A tryptophan on a loop marks one side of the binding site on this target, an mRNA interferase from the Bacteroidota/Chlorobiota group. Beside it run a glutamate-rich helix and the short tail that ends the chain. The binder is a helical minibinder of 92 residues.

Target sequence: MKSKTIEIKQGDICLVDFNPTLSDEIKKIRPAIIINGDFAIGLDLKIVAPITTWKNDFEKIWWLYKLVPNKQNGLNVKSAVNCYQIRCISIERIVRKLGNESKELEEIIATAQNCIEIV

Starting binder sequence: MTEAEALREMERIAEDLARTGDYRATRRRVRRLLREVEGLPPDQVARMRRIARRVLRMAGFFEKRGPTSNLIRNVEFIARKEGAARRRVLRQ

Folding the sequences together gives this model.
């Protein structure tokens, strides 16, 4: 399955193959949201935040952003955007586009920015 | 006003935003604080401006979305980091 002709934009939620990985890194094929700006950088790379199924224990974790599934974002279950485990990936890891999360994109990016704030 | 005092006030502003959702009061208090710190050394003013931008951004999200659990958790984190920064400044 190839995704190189698919136009992938900031806010798109895509199915991403994260294998192989090490240690506590995110494993498997999972949804992820594209968070990098749509700049022309001459590289086939995206910055993503992985998405996992929501658990109630996440309610007290500020860097796990809750998303409700809907038709536009293409998620099937209540989900958490893991804003701490952001990762640069090759576009070849993108299996397919699931949808787009434009409504809460700004807040998701702000959460990721908080993870790398100067203190 | 000292840097430590400004950090304490910014911490309180963030805590109050998380507790009350009052984004208008938040904006007013942040802007007042920025005027009060204009006389501090440039690096301290720059730090206050960075914190203010984050808090004002959160206030904007509260205005658009209301006090969602996502936003409350983010603002509470901001408040804790500001409190930790104040304590470090006081140890110098």
């Amino acid at each position: 399955m190839k995704s190189k002709t698919i136009e992938i934009k900031q806010g798109d939620i895509c199915l991403v193959d994260f294998n192989p990985t090490l240690s506590d890194e995110i494993k498997k094929i999972r949804p992820a949201i594209i968070i990098n700006g749509d700049f022309a950088i001459g590289l086939d790379l995206k910055i993503v935040a992985p998405i996992t199924t929501w658990k109630n224990d996440f309610e007290k974790i500020w860097w796990l952003y809750k998303l409700v599934p809907n038709k536009q974002n293409g998620l099937n279950v209540k989900s958490a955007v893991n804003c701490y485990q952001i990762r640069c990936i090759s576009i070849e890891r993108i299996v397919r586009k699931l949808g787009n999360e434009s409504k809460e994109l700004e807040e998701i990016i702000a959460t990721a920015q908080n993870c790398i704030e100067i203190v | 006003m000292t840097e430590a005092e400004a950090l304490r006030e910014m911490e309180r502003i963030a805590e109050d935003l998380a507790r009350t959702g009052d984004y208008r009061a938040t904006r007013r208090r942040v802007r007042r604080l920025l005027r009060e710190v204009e006389g501090l050394p440039p690096d301290q003013v720059a730090r206050m401006r960075r914190i203010a931008r984050r808090v004002l951004r959160m206030a904007g999200f509260f205005e658009k979305r209301g006090p969602t659990s996502n936003l409350i958790r983010n603002v509470e984190f901001i408040a804790r980091k500001e409190g930790a920064a104040r304590r470090r400044v006081l140890r110098q």

All structures and binding outcomes here are computed predictions, not measurements. At the start, binder helix 3 follows the target from K103 to E117, while helix 4 reaches the tryptophan, W62, and its neighbours, along with T111, N114 and V119. Mutations are always in the binder, and each design is built from the baseline, the best sequence up to that point.

The first design changes F to M at position 77, on helix 4, where the ring rests against target W62 and N114. Computed against the baseline, the mutation is flat for binding, and F77 stays. Methionine reaches the same residues, which suggests that a flexible nonpolar chain can stand in for the ring.

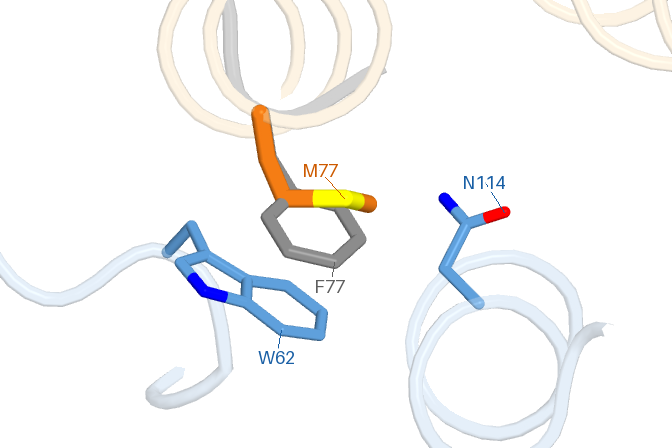
F to M at position 77 beside target W62 and N114, with the old side chain gray, the new one orange and target residues blue. These views use one predicted model apiece and draw its polar contacts as dashes; the discussion ignores those that don't recur across predictions.

Next comes I to K at position 78, where isoleucine just grazes target N114. The variant is expected to fall far short of the baseline in binding. It cannot be placed reliably on the target, so the cause is uncertain, but a charge may be costly in a partly enclosed spot.

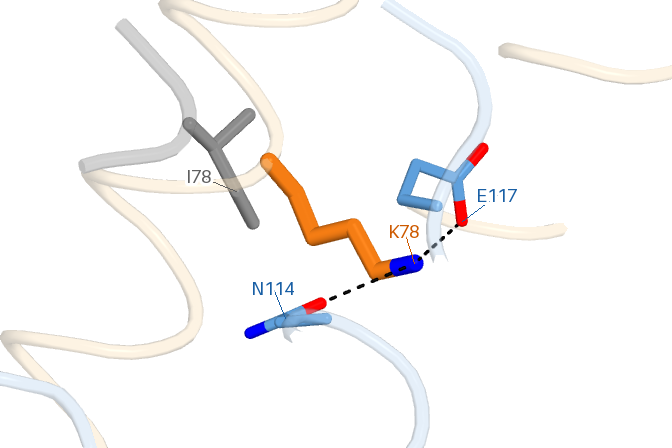
I to K at position 78, with target N114 and E117.

One design combines R to H at position 54, S to F at position 69 and I to Y at position 78. R54 forms a salt bridge with target E117, S69 hydrogen-bonds to target E59, and I78 lies near N114. The predicted outcome is a large loss of binding, with no dependable bound structure. Lost polar contacts and added bulk are both plausible causes, and they cannot be separated here.

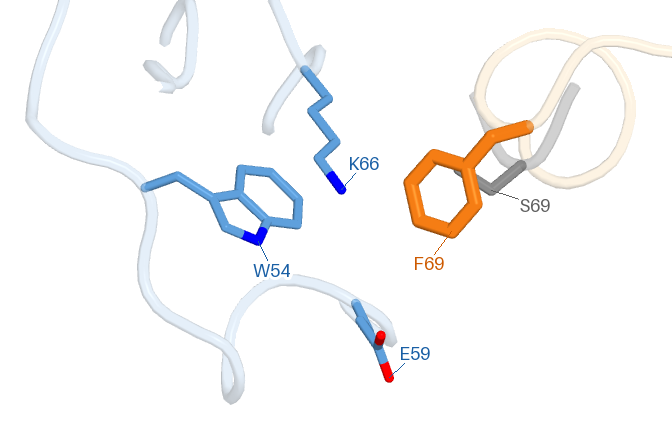
S to F at position 69, with target W54, E59 and K66.

On helix 4, N to D at position 70 comes with L to R at position 71 and I to V at position 78. N70 lies against target Y65 and K66 and hydrogen-bonds to the K66 backbone, while L71 and I78 brush E107 and N114, respectively. These mutations leave the modelled hold far looser and the binder's placement unresolved. Aspartate lacks asparagine's hydrogen-bond donor, which could matter, though either companion may share the blame.

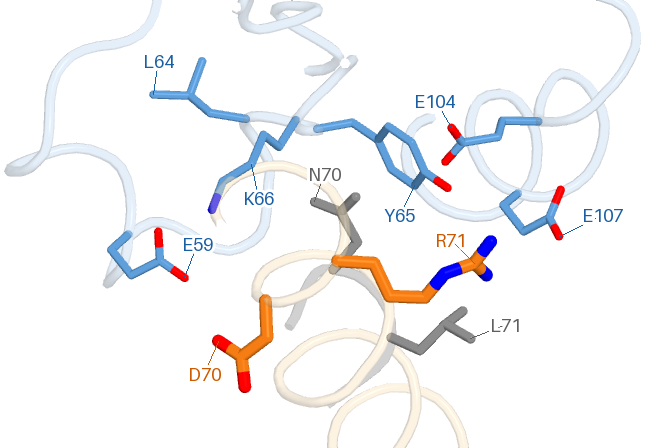
N to D at position 70 and L to R at position 71, overlaid on the baseline pose near target Y65, K66 and E107.

Helix 3 receives R to A at position 47, R to L at position 54 and F to Y at position 61. R47 has no regular partner, R54 pairs with target E117, and F61 covers target E106, E107 and A110. The computed effect is strongly negative for binding, and no trustworthy complex emerges. Removing arginines may weaken attraction to this acidic surface.

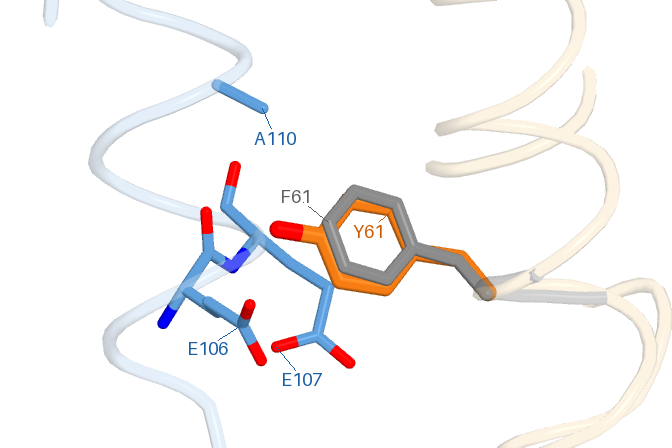
F to Y at position 61, overlaid on the baseline pose near target E106, E107 and A110.

Taken alone, F to Y at position 61 adds just a hydroxyl to the ring over that patch. This variant is expected to bind less well than the baseline. Its contacts are uncertain, but the drop is smaller than before, suggesting that the arginine replacements, one or both, added to the previous loss.

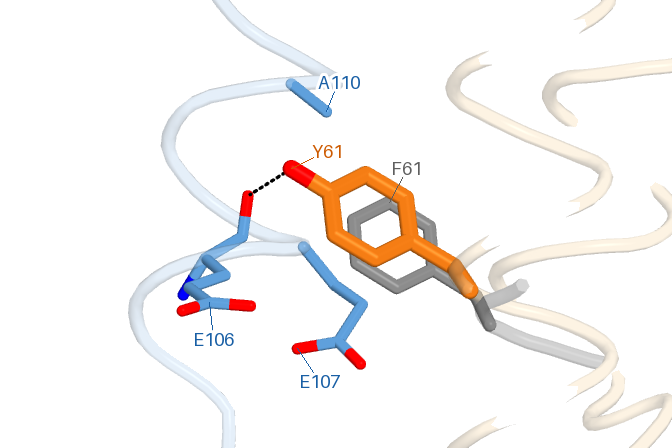
F to Y at position 61, with target E106, E107 and A110.

R to W at position 73 replaces an arginine that hydrogen-bonds to the target backbone at E59, I61 and L64, forms a salt bridge with E59, and lies along K60 and W62. The predicted outcome is a loss of binding, without a settled pose. Tryptophan is neutral and rigid, and probably cannot serve the loop's backbone oxygens as arginine does.

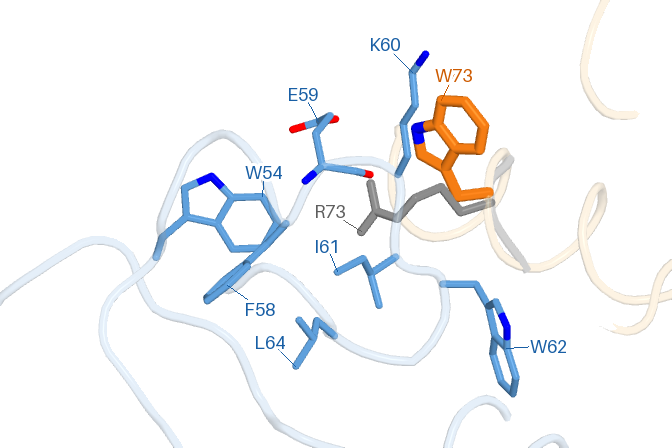
R to W at position 73, with target E59, K60, I61, W62 and L64.

The same exchange on helix 3, R to W at position 65, alters a residue that bonds to the backbone of target K103 and pairs with E107. It leaves the predicted hold much looser. No reliable geometry is available, but a bulky neutral ring seems a poor match for this charged end of the target helix.

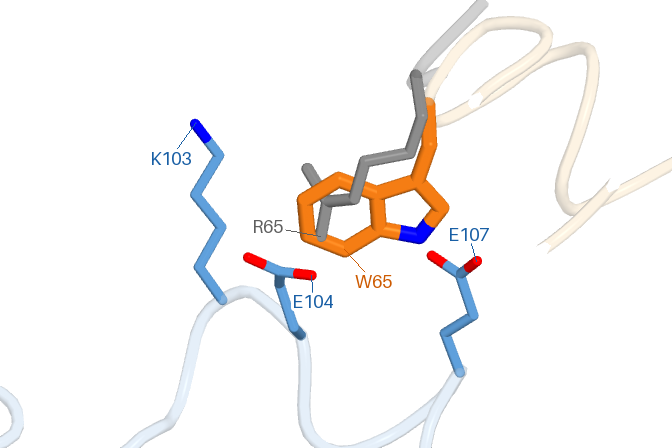
R to W at position 65, with target K103, E104 and E107.

R to M at position 73 puts a slender, uncharged chain where arginine meets target E59 and the loop backbone. Computed against the baseline, it is negative for binding, again with no clear placement. Since both methionine and tryptophan fall short, the missing charge and hydrogen bonds are a likelier cause than bulk. The starting sequence remains the baseline.

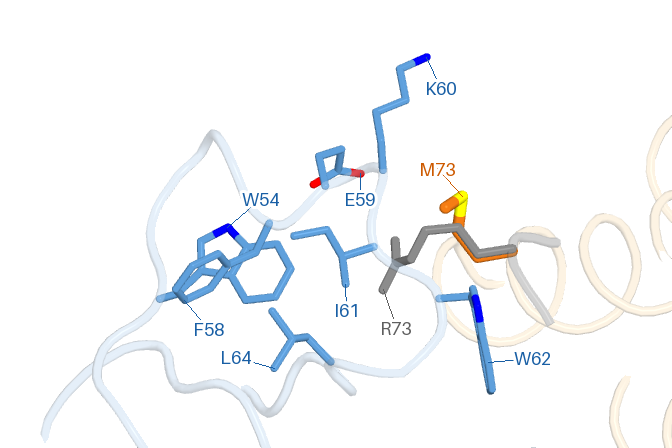
R to M at position 73, with target E59, K60, I61, W62 and L64.

E to I at position 82 changes a helix 4 glutamate that has no lasting contact with the target. The variant is expected to surpass the baseline in binding by a wide margin, and it becomes the new baseline. I82 itself only skims target V119, but binder R47 and I51 now close against that valine, with R47 hydrogen-bonding to its backbone. Replacing an acid with a nonpolar group probably makes this region more hospitable to the target's hydrophobic last residue.

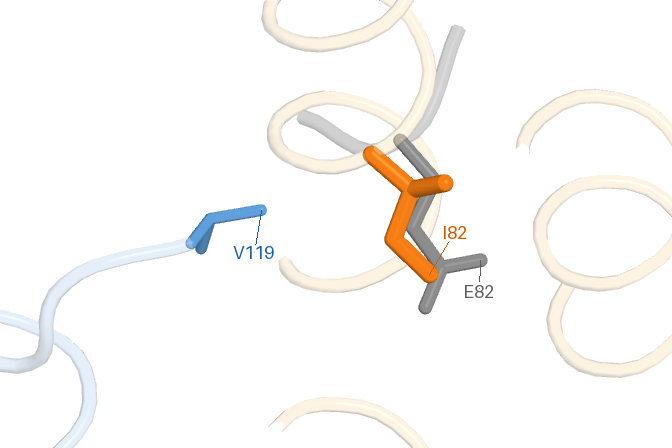
E to I at position 82, with target V119.

The next design makes I to V at position 51, F to T at position 61 and I to L at position 78. In the baseline, these residues sit against target V119, the E106, E107 and A110 patch, and N114, respectively. The predicted outcome is a loss of binding. T61 hydrogen-bonds to E107 but covers less of the helix, V51 and L78 make only glancing contact, and binder R47 loses its bond to V119. Looser packing may outweigh the polar contacts gained.

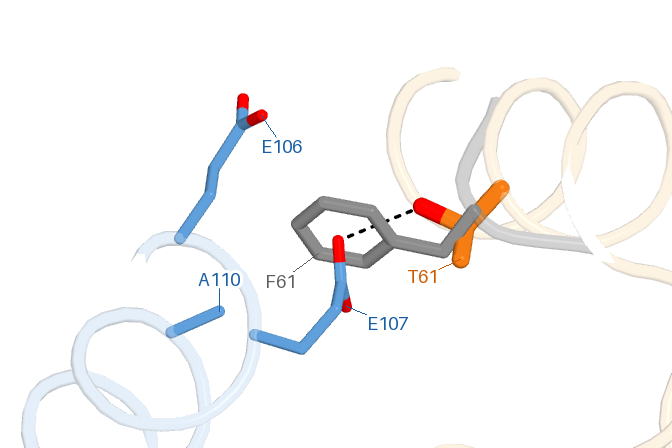
F to T at position 61, with target E106, E107 and A110.

F to P at position 77 exchanges the ring beside target W62 and N114 for proline. It leaves the modelled hold about as it was, and F77 is kept. Proline still meets W62, and binder N74 and K81 gain bonds to the target backbone while R47 and R73 give some up. These shifts may offset one another, although proline usually strains a helix.

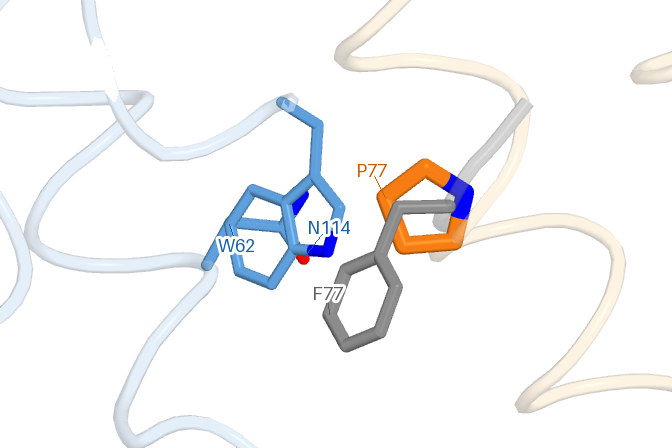
F to P at position 77, with target W62 and N114.

R to I at position 54 is joined by F to Q at position 61 and R to Q at position 88. R54 engages target E117 and the A110 backbone, F61 spans its helical patch, and R88 lightly touches V119. The combination computes as negative for binding. I54 keeps contact with E117 without the salt bridge, Q61 reaches only E106, and Q88 has no steady partner. Binder R57 now pairs with E117, apparently without making up the difference.

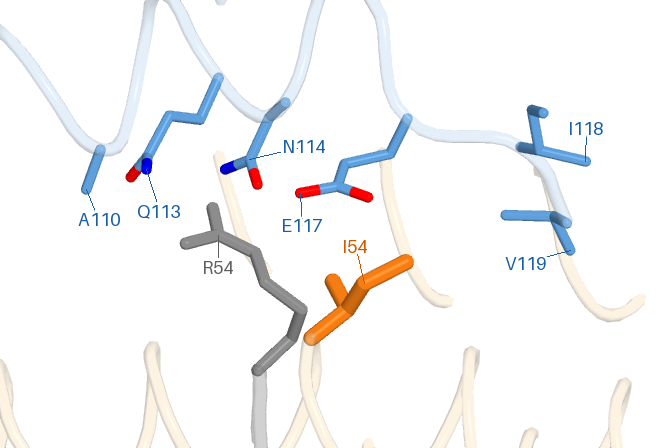
R to I at position 54, with target A110, Q113, N114 and E117.

Another design carries R to H at position 65, S to N at position 69 and L to N at position 71. R65 contacts target K103, E104 and E107, S69 bonds to E59, and L71 leans on E107. The variant is expected to fall short of the baseline in binding. N69 engages E59 more fully, but H65 retains only K103, N71 hardly reaches E107, and binder R73 loses its salt bridge to E59. Weaker charge pairing is a plausible reason.

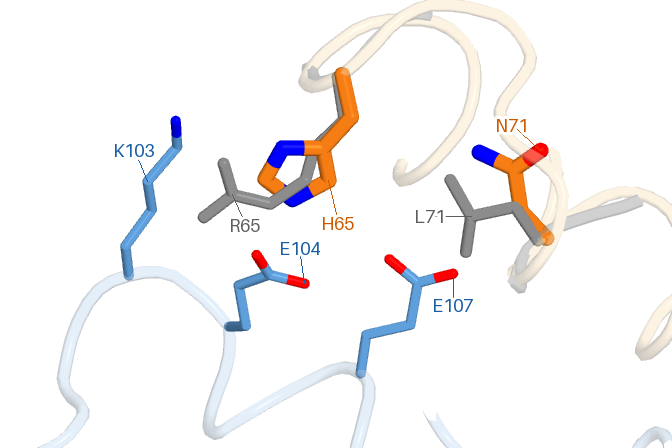
R to H at position 65 and L to N at position 71, with target K103, E104 and E107.

F to Y at position 61 returns, now with I82 present and the original ring still over target E106, E107 and A110. The predicted outcome is a loss of binding. Tyrosine touches the same residues, so the contacts do not explain the result, but the hydroxyl is disfavored in both backgrounds.

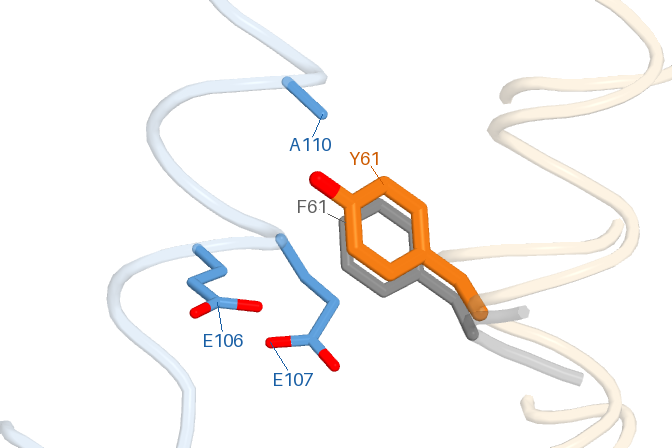
F to Y at position 61, beside target E106, E107 and A110.

M to Y at position 58 changes a helix 3 residue with no consistent target contact. It leaves the predicted hold tighter and is carried into the baseline. Y58 rests on target A110 and hydrogen-bonds to N114. Binder N74 also gains a bond to the W62 backbone, while K81 gives one up to N114. The ring likely bridges a gap and brings its hydroxyl within reach of the target helix.

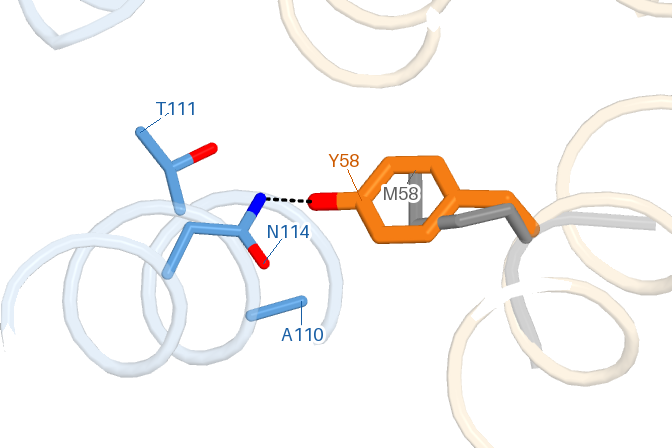
M to Y at position 58, with target A110, T111 and N114.

F to Y at position 77 adds a hydroxyl to the ring touching target W62 and N114. The computed effect on binding is flat, so the baseline stands. Y77 preserves those contacts, though binder K81 loses a bond to the N114 backbone. Together with methionine and proline, this points to a tolerant position.

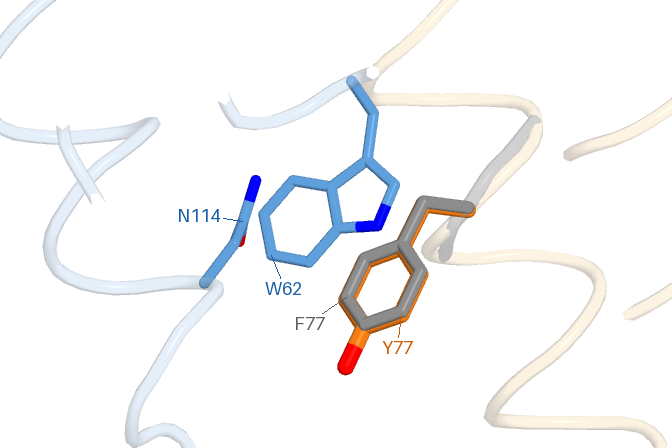
F to Y at position 77, with target W62 and N114.

Y to L at position 58 places a shorter, nonpolar side chain where tyrosine meets target A110 and N114. The variant is expected to bind far less well than the baseline, and Y58 stays. Leucine makes no sustained target contact, and the bond from binder N74 to W62 disappears. Methionine and leucine both lack tyrosine's reach and hydroxyl, and either feature could be the important one.

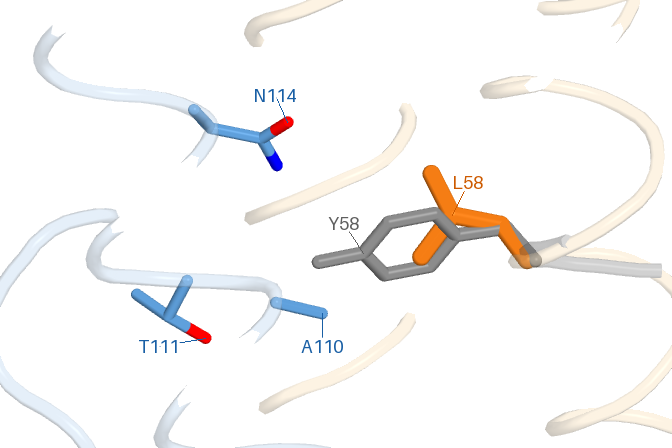
Y to L at position 58, with target A110, T111 and N114.

I to V at position 51 comes with F to A at position 61 and R to Y at position 80. I51 contacts target V119, F61 covers E106, E107 and A110, and R80 only brushes W62. The predicted outcome is a gain in binding, and all three mutations are kept. Y80 settles against W62, while V51 and A61 make little contact. Binder R57 and R65 gain salt bridges to target E107 and E104, respectively, and F77 reaches C115. In exchange, R57 loses its bond to Q113, S69 its bond to E59, and Y58 its packing against A110. Aromatic contact with W62 and more room for the arginines could both help, but neither is isolated.

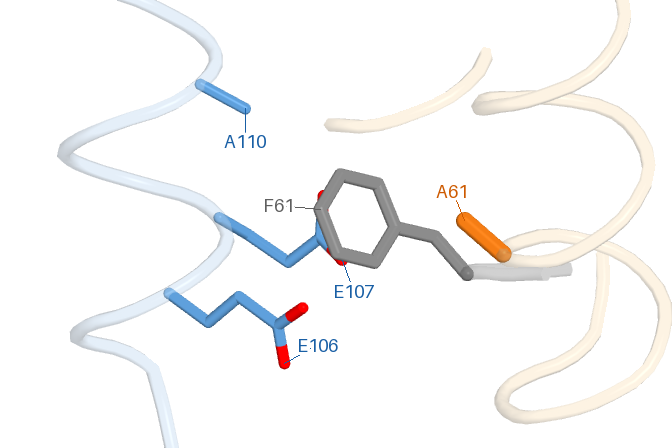
F to A at position 61, with target E106, E107 and A110.

This design is the best of the series and is predicted to bind far better than the start, from which it differs by V51, Y58, A61, Y80 and I82.

Final binder sequence: MTEAEALREMERIAEDLARTGDYRATRRRVRRLLREVEGLPPDQVARMRRVARRVLRYAGAFEKRGPTSNLIRNVEFIAYKIGAARRRVLRQ

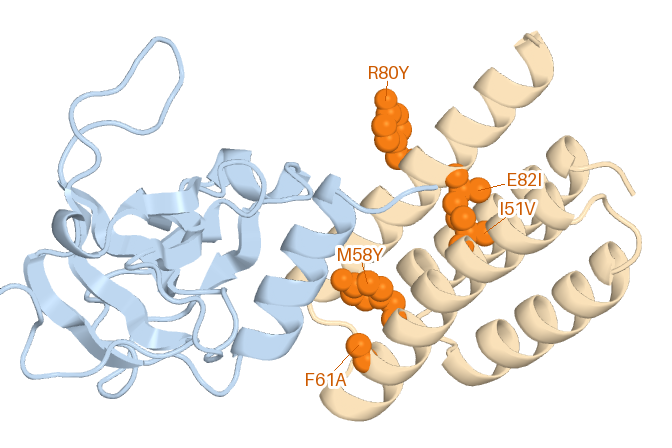
The whole final complex, with the target pale blue, the binder pale orange and side chains that differ from the start as orange spheres.

The predictions favor a binder that meets this target's acids and backbone with arginines: R73 at E59 and L64, R65 at K103, E104 and E107, R54 at E117, and R57 at E106 and E107. Single mutations support R65 and R73 most directly. In the middle of the site, they favor tyrosine at position 58 reaching target N114, with binder N70 and N74 supplying amide hydrogen bonds to K66, T111 and N114. Near target V119, nonpolar I82 is preferred to glutamate, alongside the long basic side chains of R47 and K81. Binder F77 and Y80 cover W62, although position 77 accepts other side chains and Y80 is tested only in combination.

The predictions disfavor lysine at position 78, leucine at 58, tyrosine at 61, and the neutral replacements tried for R65 and R73. Position 61 need not be aromatic, since the best design has alanine there, but that choice is supported only together with V51, Y58 and Y80.